The target is the ribosomal subunit interface protein from the DPANN group; the sequence below may be one domain of it.

Target sequence: MEPIQIIGMDKIENDVDRETVNKIVNIYYEKIQRSLKNITNVTLHVKSHSKGGKAKKWDLRVKVIAPTKVFEAQESDWELARTLHRVFKNIEREIEHYFKD

Starting nanobody, the binder: QVQLQESGGGLVQPGGSLRLSCAASGTTYKIFLMGWYRQAPGKERELVASIFLSGTTRYAESVEGRFTISRDNVKNTLYLQMNSLKPEDTAMYYCRDQIWQSWGQGTQVTVSS

Computed backbone of the complex, before any changes:
Amino acid sequence: MEPIQIIGMDKIENDVDRETVNKIVNIYYEKIQRSLKNITNVTLHVKSHSKGGKAKKWDLRVKVIAPTKVFEAQESDWELARTLHRVFKNIEREIEHYFKD
Amino acid sequence: QVQLQESGGGLVQPGGSLRLSCAASGTTYKIFLMGWYRQAPGKERELVASIFLSGTTRYAESVEGRFTISRDNVKNTLYLQMNSLKPEDTAMYYCRDQIWQSWGQGTQVTVSS
């Protein structure tokens, strides 16, 4: 039972964004743990790109390593919450397809 | 910057009980995915118990049935109730926030006659 690793934690600079990451990641991490019993590693890579000093574009990559399969997804968007939901939902879809086939 | 402070360790006889606490501070958000780890002398740190957002708990096989992890969301505090303690439970115990990868300073638990 491995904890999630967040790479690029320094890109999450304010408490509002940290709360967003905390809430959403907890929801999906628990769902992933229920669907995969022997996860070796779960990683969230956070990148952000500021343009004009006001807008921030998020680039998020999630990687889930299990004994027989690696699941990976990447999403980019201007809103952190939407990007998190998209990338984790893609991971869930990959897991579902893996077990149906 | 999240800061974690463990407390409640001490010396106890085999069969005894201790309750560990881990207080989180330095943040305005709640910490949900938390775990207790331990490190015995000469050994690597190992996960002992975890608690998820839903309140679902998981335990290492060596402590299941004897230890209980719990969380007080109002106080932002994590607990580990340790019952039926054995000499092999002797270790430094750490709490950890799994999202932000913060560690506490640790609290020593010593089980000896």

Everything said here about structure and binding, including how each variant fared, was computed and not measured.

Trial 1 combined three substitutions in CDR2 of the binder: L53M, S54F and R58A. In the starting design, Leu53 lay against the target's Asn26 and Ile27. Ser54 hydrogen-bonded to the target's Glu30 through both its backbone and its side chain, and Arg58 made only slight contact with Met1, Gln33 and Arg34. Together, L53M, S54F and R58A probably made predicted binding weaker, though the call was not a firm one. The starting design therefore remained the running best. No reliable arrangement emerged for the new side chains. One plausible factor is that phenylalanine cannot replace the hydrogen bond that serine's side chain made to Glu30.

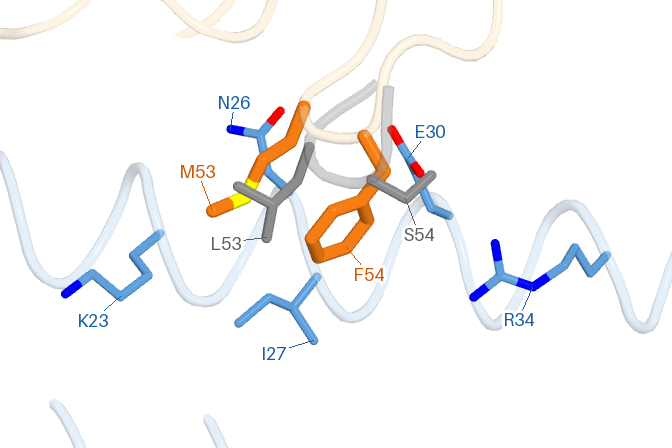
Close-up of L53M and S54F with target residues Lys23, Asn26, Ile27, Glu30 and Arg34; the old side chains are gray, the new ones orange and the target's residues blue. The close-ups each come from a single predicted structure, whose polar contacts are dashed; only those that persist from model to model count as bonds in the text.

Trial 2 joined L33Q in CDR1 with I99F and Q101W in CDR3. The binder's Leu33 packed on the target's Tyr29 and gave a backbone hydrogen bond to Asn26. Ile99 sat among Ile6, Val25 and Asn26, while the side chain of Gln101 bonded to the backbone of Ile6 and rested on Met9. The set L33Q, I99F and Q101W was a predicted loss for binding, and the running best did not change. The model gave no trustworthy placement for the three new residues. Two of them were much bulkier than what they replaced, so crowding may have contributed, but the trial cannot separate their effects.

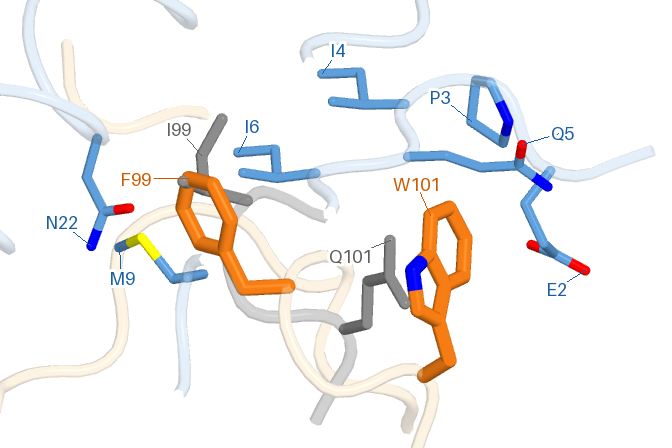
Close-up of I99F and Q101W with target residues Glu2, Pro3, Ile4, Gln5, Ile6, Met9 and Asn22.

Trial 3 made one substitution, Q98F, in CDR3. The binder's Gln98 had packed on the target's Pro3. Once Q98F was introduced, the predicted interaction between binder and target strengthened, and the variant became the running best. Phe98 now covered both Glu2 and Pro3. Elsewhere, the binder's Arg96 gained a salt bridge with Glu2, and the backbone of Leu53 gained a hydrogen bond to Glu30. The likely reason is that a large aromatic ring offers more nonpolar surface to this edge of the target than glutamine does.

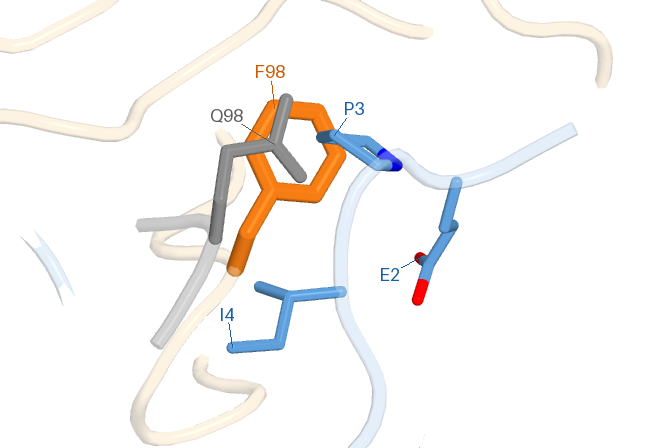
Close-up of Q98F with target residues Glu2, Pro3 and Ile4.

Trial 4 paired L33N with F98H. In the running best, the binder's Leu33 packed on the target's Pro3 and Ile4, and Phe98 on Glu2 and Pro3. With L33N and F98H, the predicted hold of the binder on the target loosened, so the pair was not carried forward. Neither new side chain could be placed with confidence. Both substitutions put a more polar group where a nonpolar one had faced Pro3, which probably suited that surface less well; how much each contributed is unknown.

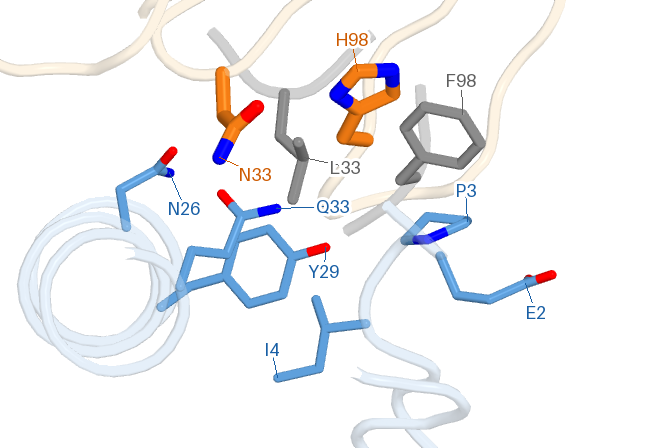
Close-up of F98H and L33N with target residues Glu2, Pro3, Ile4, Asn26, Tyr29 and Gln33.

Trial 5 tested Q101W alone. The binder's Gln101 used its side chain to hydrogen-bond to the backbone of the target's Ile6, and it also packed on Met9. The predicted effect of Q101W on affinity was detrimental, and the running best stood. Here the new contacts were visible: Trp101 bonded to the backbone of Ile4 instead and packed on Ile4 and Gln5. The binder's Leu33 and Thr56 gained hydrogen bonds to Asn26 and Glu30, but Leu53 lost its contacts with Glu30, and Phe98 no longer packed on Glu2. Tryptophan's bulk probably forced a rearrangement whose new bonds did not repay what was lost.

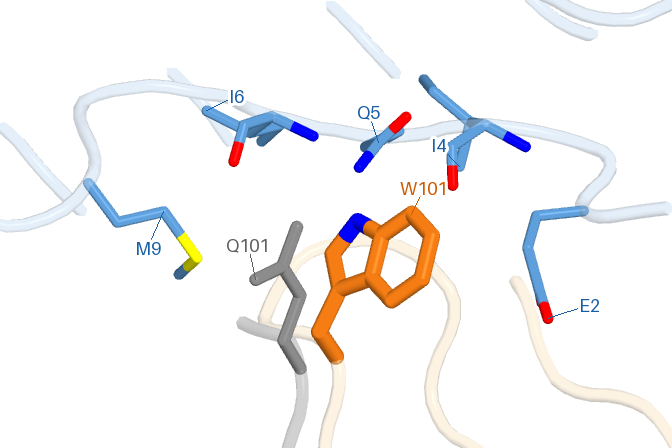
Close-up of Q101W with target residues Glu2, Ile4, Gln5, Ile6 and Met9.

Trial 6 was another single substitution, Y29E, in CDR1. The binder's Tyr29 packed on the target's Arg18, Glu19 and Asn22. The Y29E variant was built from the running best; toward the target, it was predicted to be much the weaker binder, and it was set aside. No dependable pose was found for Glu29. The substitution removed a broad aromatic ring and put a negative charge close to the target's own Glu19, a combination that likely explains the large drop.

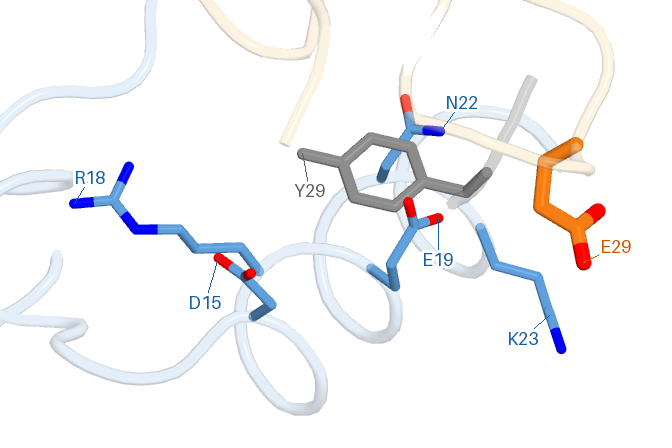
Close-up of Y29E with target residues Asp15, Arg18, Glu19, Asn22 and Lys23.

Trial 7 brought together K30Q, T56K and I99N. The binder's Lys30 gave a backbone hydrogen bond to the target's Asn22, Thr56 lay at the margin near Glu30 and Gln33, and Ile99 packed on Val25. Together, K30Q, T56K and I99N made predicted binding far weaker, leaving the running best in place. The new contacts could not be resolved. Exchanging isoleucine for polar asparagine against Val25 is a plausible cause, but the other two substitutions were never separated from it.

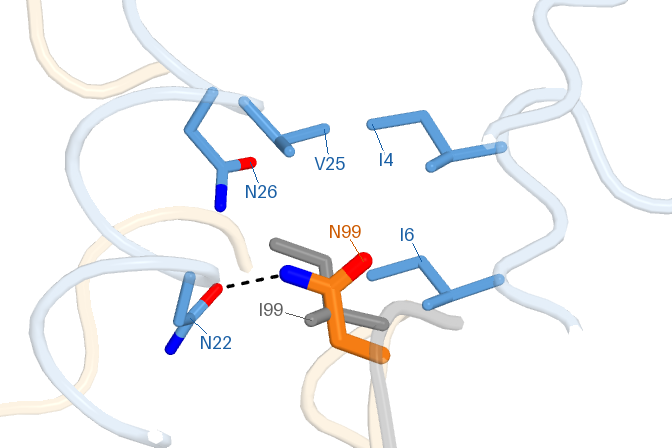
Close-up of I99N with target residues Ile4, Ile6, Asn22, Val25 and Asn26.

Trial 8 combined F52Y in CDR2 with R96H in CDR3. The binder's Phe52 packed on the target's Pro3 and Tyr29, while Arg96 held its salt bridge with Glu2. The F52Y and R96H pair was a predicted loss for binding, and the running best was kept. Neither replacement settled into a credible position. Histidine is often uncharged near neutral pH, so it may have been a poorer partner for Glu2 than arginine; the share due to F52Y remains open.

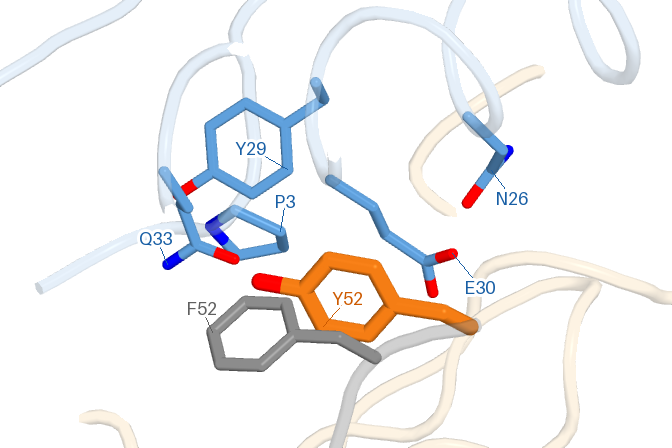
Close-up of F52Y with target residues Pro3, Asn26, Tyr29, Glu30 and Gln33.

Trial 9 paired Y29F with L53T. The binder's Tyr29 packed on the target's Arg18, Glu19 and Asn22. Leu53 packed on Asn26, Ile27 and Glu30, with a backbone hydrogen bond to Glu30. Once Y29F and L53T were introduced, the predicted interaction strengthened by a large margin, and the pair entered the running best. Phe29 kept all three of tyrosine's packing partners, while Thr53 hydrogen-bonded to Asn26 and packed on it. The binder's Trp100 gained a hydrogen bond to Asn22, whereas Ser54 lost both of its bonds to Glu30. Since tyrosine's hydroxyl had made no listed hydrogen bond to the target, its removal may have cost little, but the gain cannot be assigned to either substitution.

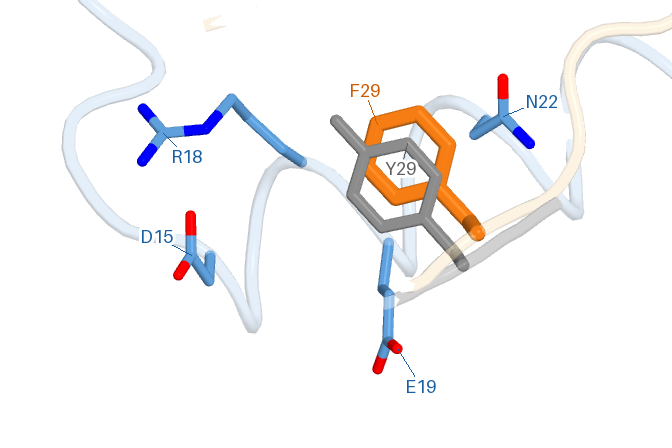
Close-up of Y29F with target residues Asp15, Arg18, Glu19 and Asn22.

Trial 10 put F29M and L33T together in CDR1. The binder's Phe29 packed on the target's Arg18, Glu19 and Asn22, and Leu33 on Tyr29. With F29M and L33T, the predicted hold of the binder on the target loosened greatly, and the running best was unchanged. The model could not position either residue securely. Methionine is nonpolar but has no aromatic ring, and threonine is smaller than leucine, so lost packing surface is a reasonable suspicion.

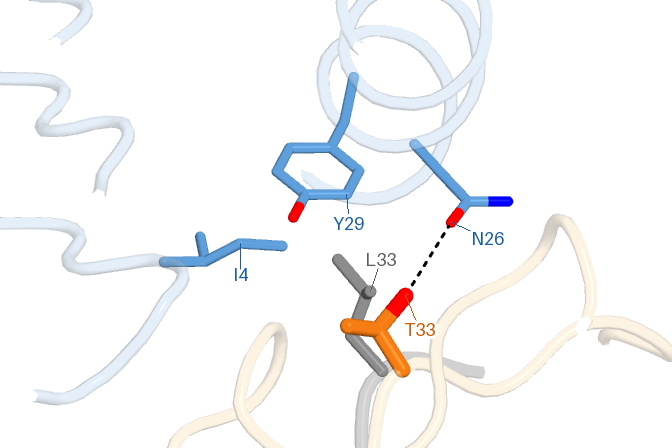
Close-up of L33T with target residues Ile4, Asn26 and Tyr29.

Trial 11 joined F32W in CDR1 with F98V in CDR3. The binder's Phe32 packed on the target's Asn26, and Phe98 on Glu2 and Pro3. The predicted effect of F32W and F98V on affinity was strongly detrimental, so neither was retained. Their new contacts were left undetermined. Valine is nonpolar, yet much smaller than phenylalanine, and probably covered less of Glu2 and Pro3; whether the larger ring at position 32 also did harm is not known.

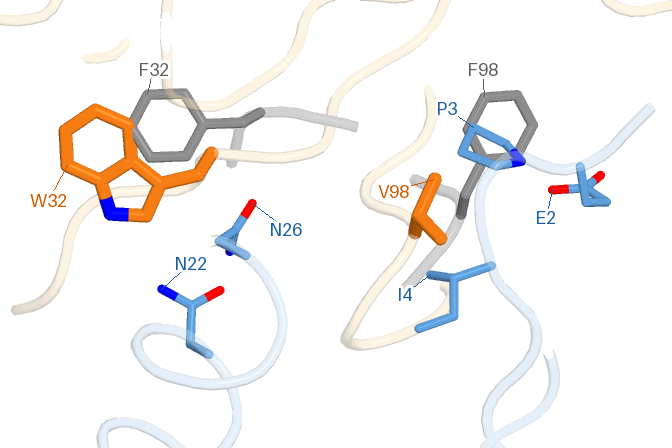
Close-up of F98V and F32W with target residues Glu2, Pro3, Ile4, Asn22 and Asn26.

Trial 12 introduced T28H and I99R. The binder's Thr28 hydrogen-bonded to the target's Glu19, and Ile99 packed on Ile4 and Val25. The T28H and I99R variant was built from the running best; toward the target, it was predicted to be by far the weaker binder, and the running best held. No firm contacts could be read for either residue. Arginine at position 99 would bring a charge to a spot bordered by nonpolar side chains, a likely penalty, though T28H may have added to it.

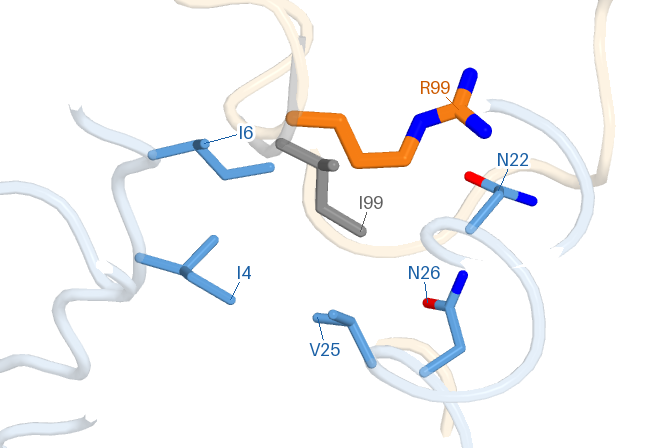
Close-up of I99R, with the variant laid onto the earlier design's pose, and target residues Ile4, Ile6, Asn22, Val25 and Asn26.

Trial 13 combined K30P, I99L and W100F. The backbone of the binder's Lys30 hydrogen-bonded to the target's Asn22, and Ile99 packed on Ile4 and Val25. Trp100 packed on Met9, Ile12, Arg18, Val21 and Asn22, and hydrogen-bonded to Asn22. Together, K30P, I99L and W100F made predicted binding stronger, and all three joined the running best. The binder shifted on the target. Pro30 kept the backbone bond to Asn22, Leu99 moved to Met9 and Asn22, and Phe100 retained only Met9 and Arg18. Phe32 gained packing on Ile4 and Asn22 and a backbone bond to Asn22, while Thr53 lost its bond to Asn26. Phe32's added contacts may have offset the losses, but the improvement belongs to the set.

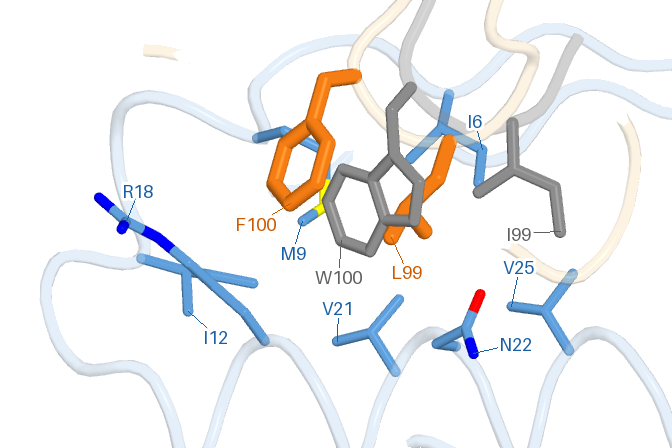
Close-up of W100F and I99L with target residues Ile6, Met9, Ile12, Arg18, Val21, Asn22 and Val25.

Trial 14 made the single substitution F98Q. The binder's Phe98 packed on the target's Glu2, Pro3 and Ile4. F98Q was a large predicted loss for binding, and phenylalanine stayed in the running best. Gln98 formed a hydrogen bond to Glu2, but its packing was gone. Nearby, the binder's Tyr37 no longer packed on Glu2, nor Leu47 on Pro3. One polar bond apparently could not make up for the lost aromatic surface.

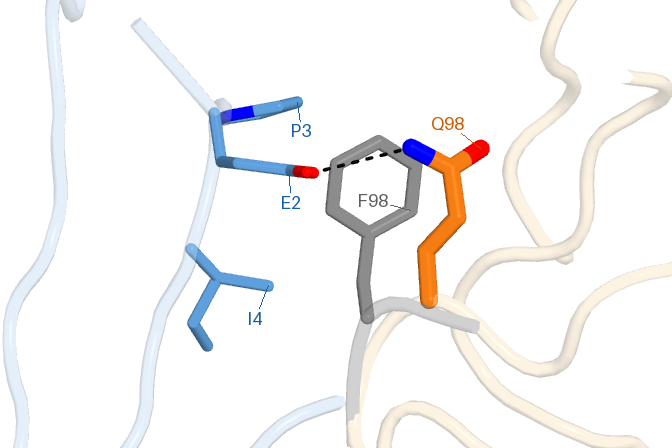
Close-up of F98Q with target residues Glu2, Pro3 and Ile4.

Trial 15 paired F29H with S54N. The binder's Phe29 packed on the target's Arg18, Glu19 and Asn22, whereas Ser54 only grazed Glu30. Once F29H and S54N were introduced, the predicted interaction weakened severely, and the running best was retained. The pose shifted: His29 made only faint contact with Glu19, Asn22 and Lys23, while Asn54 packed on Gln33. Phe32 lost its packing on Ile4 and Asn22 and its backbone bond to Asn22. Histidine is aromatic, but it is smaller and more polar than phenylalanine, which may be why it anchored this corner poorly.

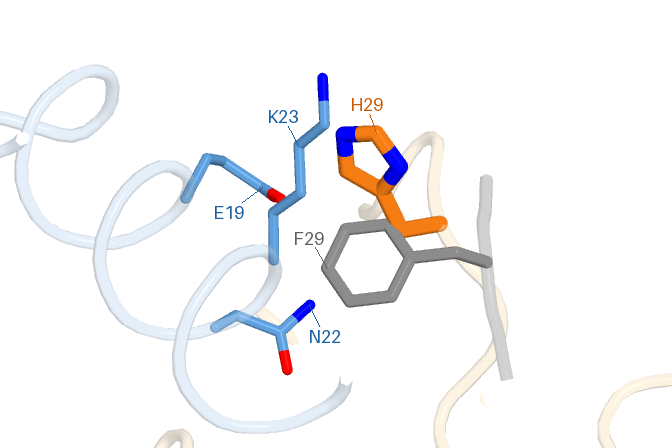
Close-up of F29H, with the old binder laid onto the new pose, and target residues Glu19, Asn22 and Lys23.

Trial 16 combined T28R, F32Q and Q101V. The binder's Thr28 lay close to the target's Asp15 with little real contact. Phe32 packed on Ile4, Asn22, Val25 and Asn26 and gave a backbone bond to Asn22. Gln101 packed on Gln5 and Ile6, with its side chain bonded to the backbone of Ile6. With T28R, F32Q and Q101V, the predicted hold on the target loosened drastically, and none was adopted. The new side chains had no well-defined positions. Valine cannot make glutamine's side-chain hydrogen bond, one likely cost among several possible ones.

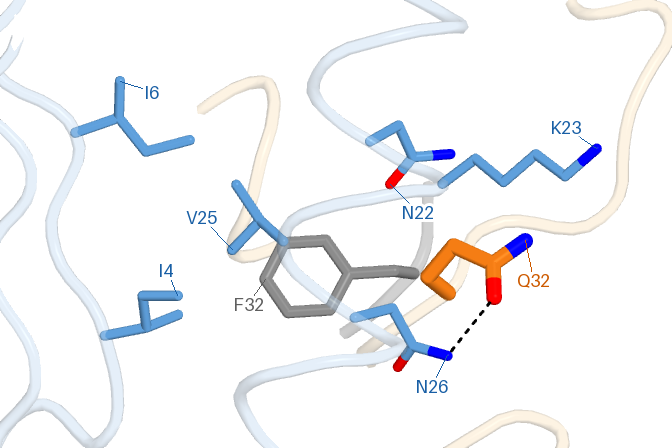
Close-up of F32Q with target residues Ile4, Ile6, Asn22, Lys23, Val25 and Asn26.

Trial 17 brought in F29R, P30Q and R96H. The binder's Phe29 packed on the target's Arg18, Glu19 and Asn22, the backbone of Pro30 bonded to Asn22, and Arg96 formed a salt bridge with Glu2. The predicted effect of F29R, P30Q and R96H on affinity was severely detrimental, and the running best was left as it stood. No convincing contacts were modelled for the replacements. Arginine at position 29 would set a positive charge near the target's Arg18, a probable source of trouble, though the three effects remain entangled.

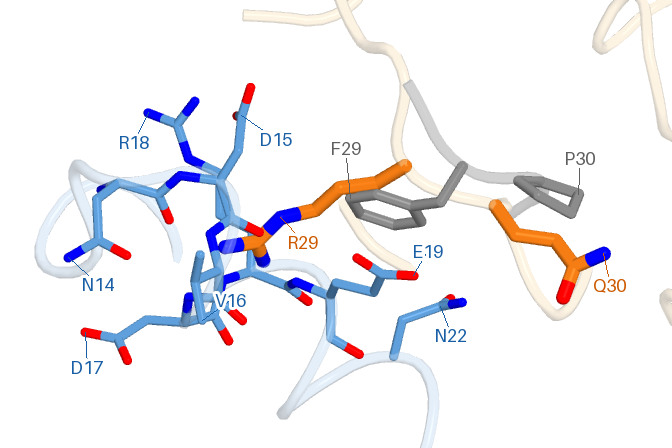
Close-up of F29R and P30Q, with the variant laid onto the earlier design's pose, and target residues Asn14, Asp15, Val16, Asp17, Arg18, Glu19 and Asn22.

The overall best was the variant from trial 13, which carries Y29F, K30P, L53T, Q98F, I99L and W100F relative to the start. It was predicted to bind far better than the starting design.

Final binder sequence: QVQLQESGGGLVQPGGSLRLSCAASGTTFPIFLMGWYRQAPGKERELVASIFTSGTTRYAESVEGRFTISRDNVKNTLYLQMNSLKPEDTAMYYCRDFLFQSWGQGTQVTVSS

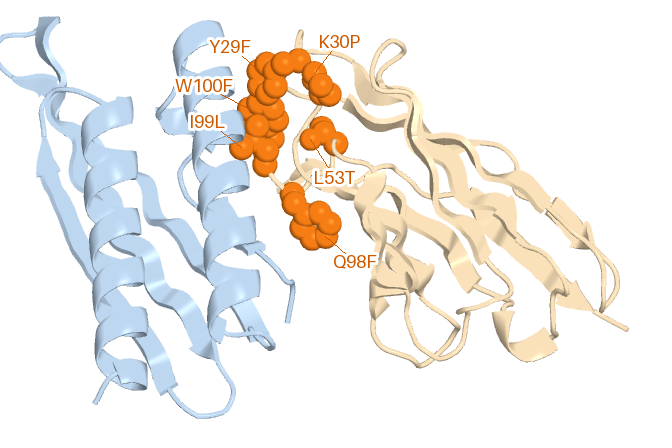
The whole final complex, with the target pale blue, the binder pale orange and the side chains that differ from the start shown as orange spheres.

What the predictions favor is a binder that lays nonpolar, mostly aromatic side chains across this target and adds a few well-placed polar contacts. The clearest lesson is at binder position 98, where phenylalanine covers Glu2, Pro3 and Ile4: changing glutamine to phenylalanine helped, and the reverse change later hurt badly, each on its own. Histidine and valine there also appeared in losing combinations.

Position 29 favors phenylalanine against Arg18, Glu19 and Asn22. Glutamate alone was strongly unfavorable, and methionine, histidine and arginine each belonged to sets that failed badly. At position 101, glutamine should be kept for its bond to the backbone of Ile6; tryptophan alone was worse, and valine fell within a losing set.

Other lessons are less certain because the substitutions came together. Phenylalanine at 32, leucine at 33 and arginine at 96, the last paired with Glu2, look worth keeping, since every set that replaced them lost. Position 99 seems to want a compact aliphatic residue: leucine was in a winning set, while phenylalanine, asparagine and arginine were in losing ones. Proline at 30, threonine at 53 and phenylalanine at 100 also arrived in winning sets, but their separate contributions are unknown. In the final model, position 30 touches the target through its backbone, so the chain's path there may matter more than the side chain.

The main things to avoid are charge at position 29, loss of the aromatic ring at 98, and extra bulk at 101. A new hydrogen bond is not enough by itself: both Q101W and F98Q gained one and were still predicted to bind less well.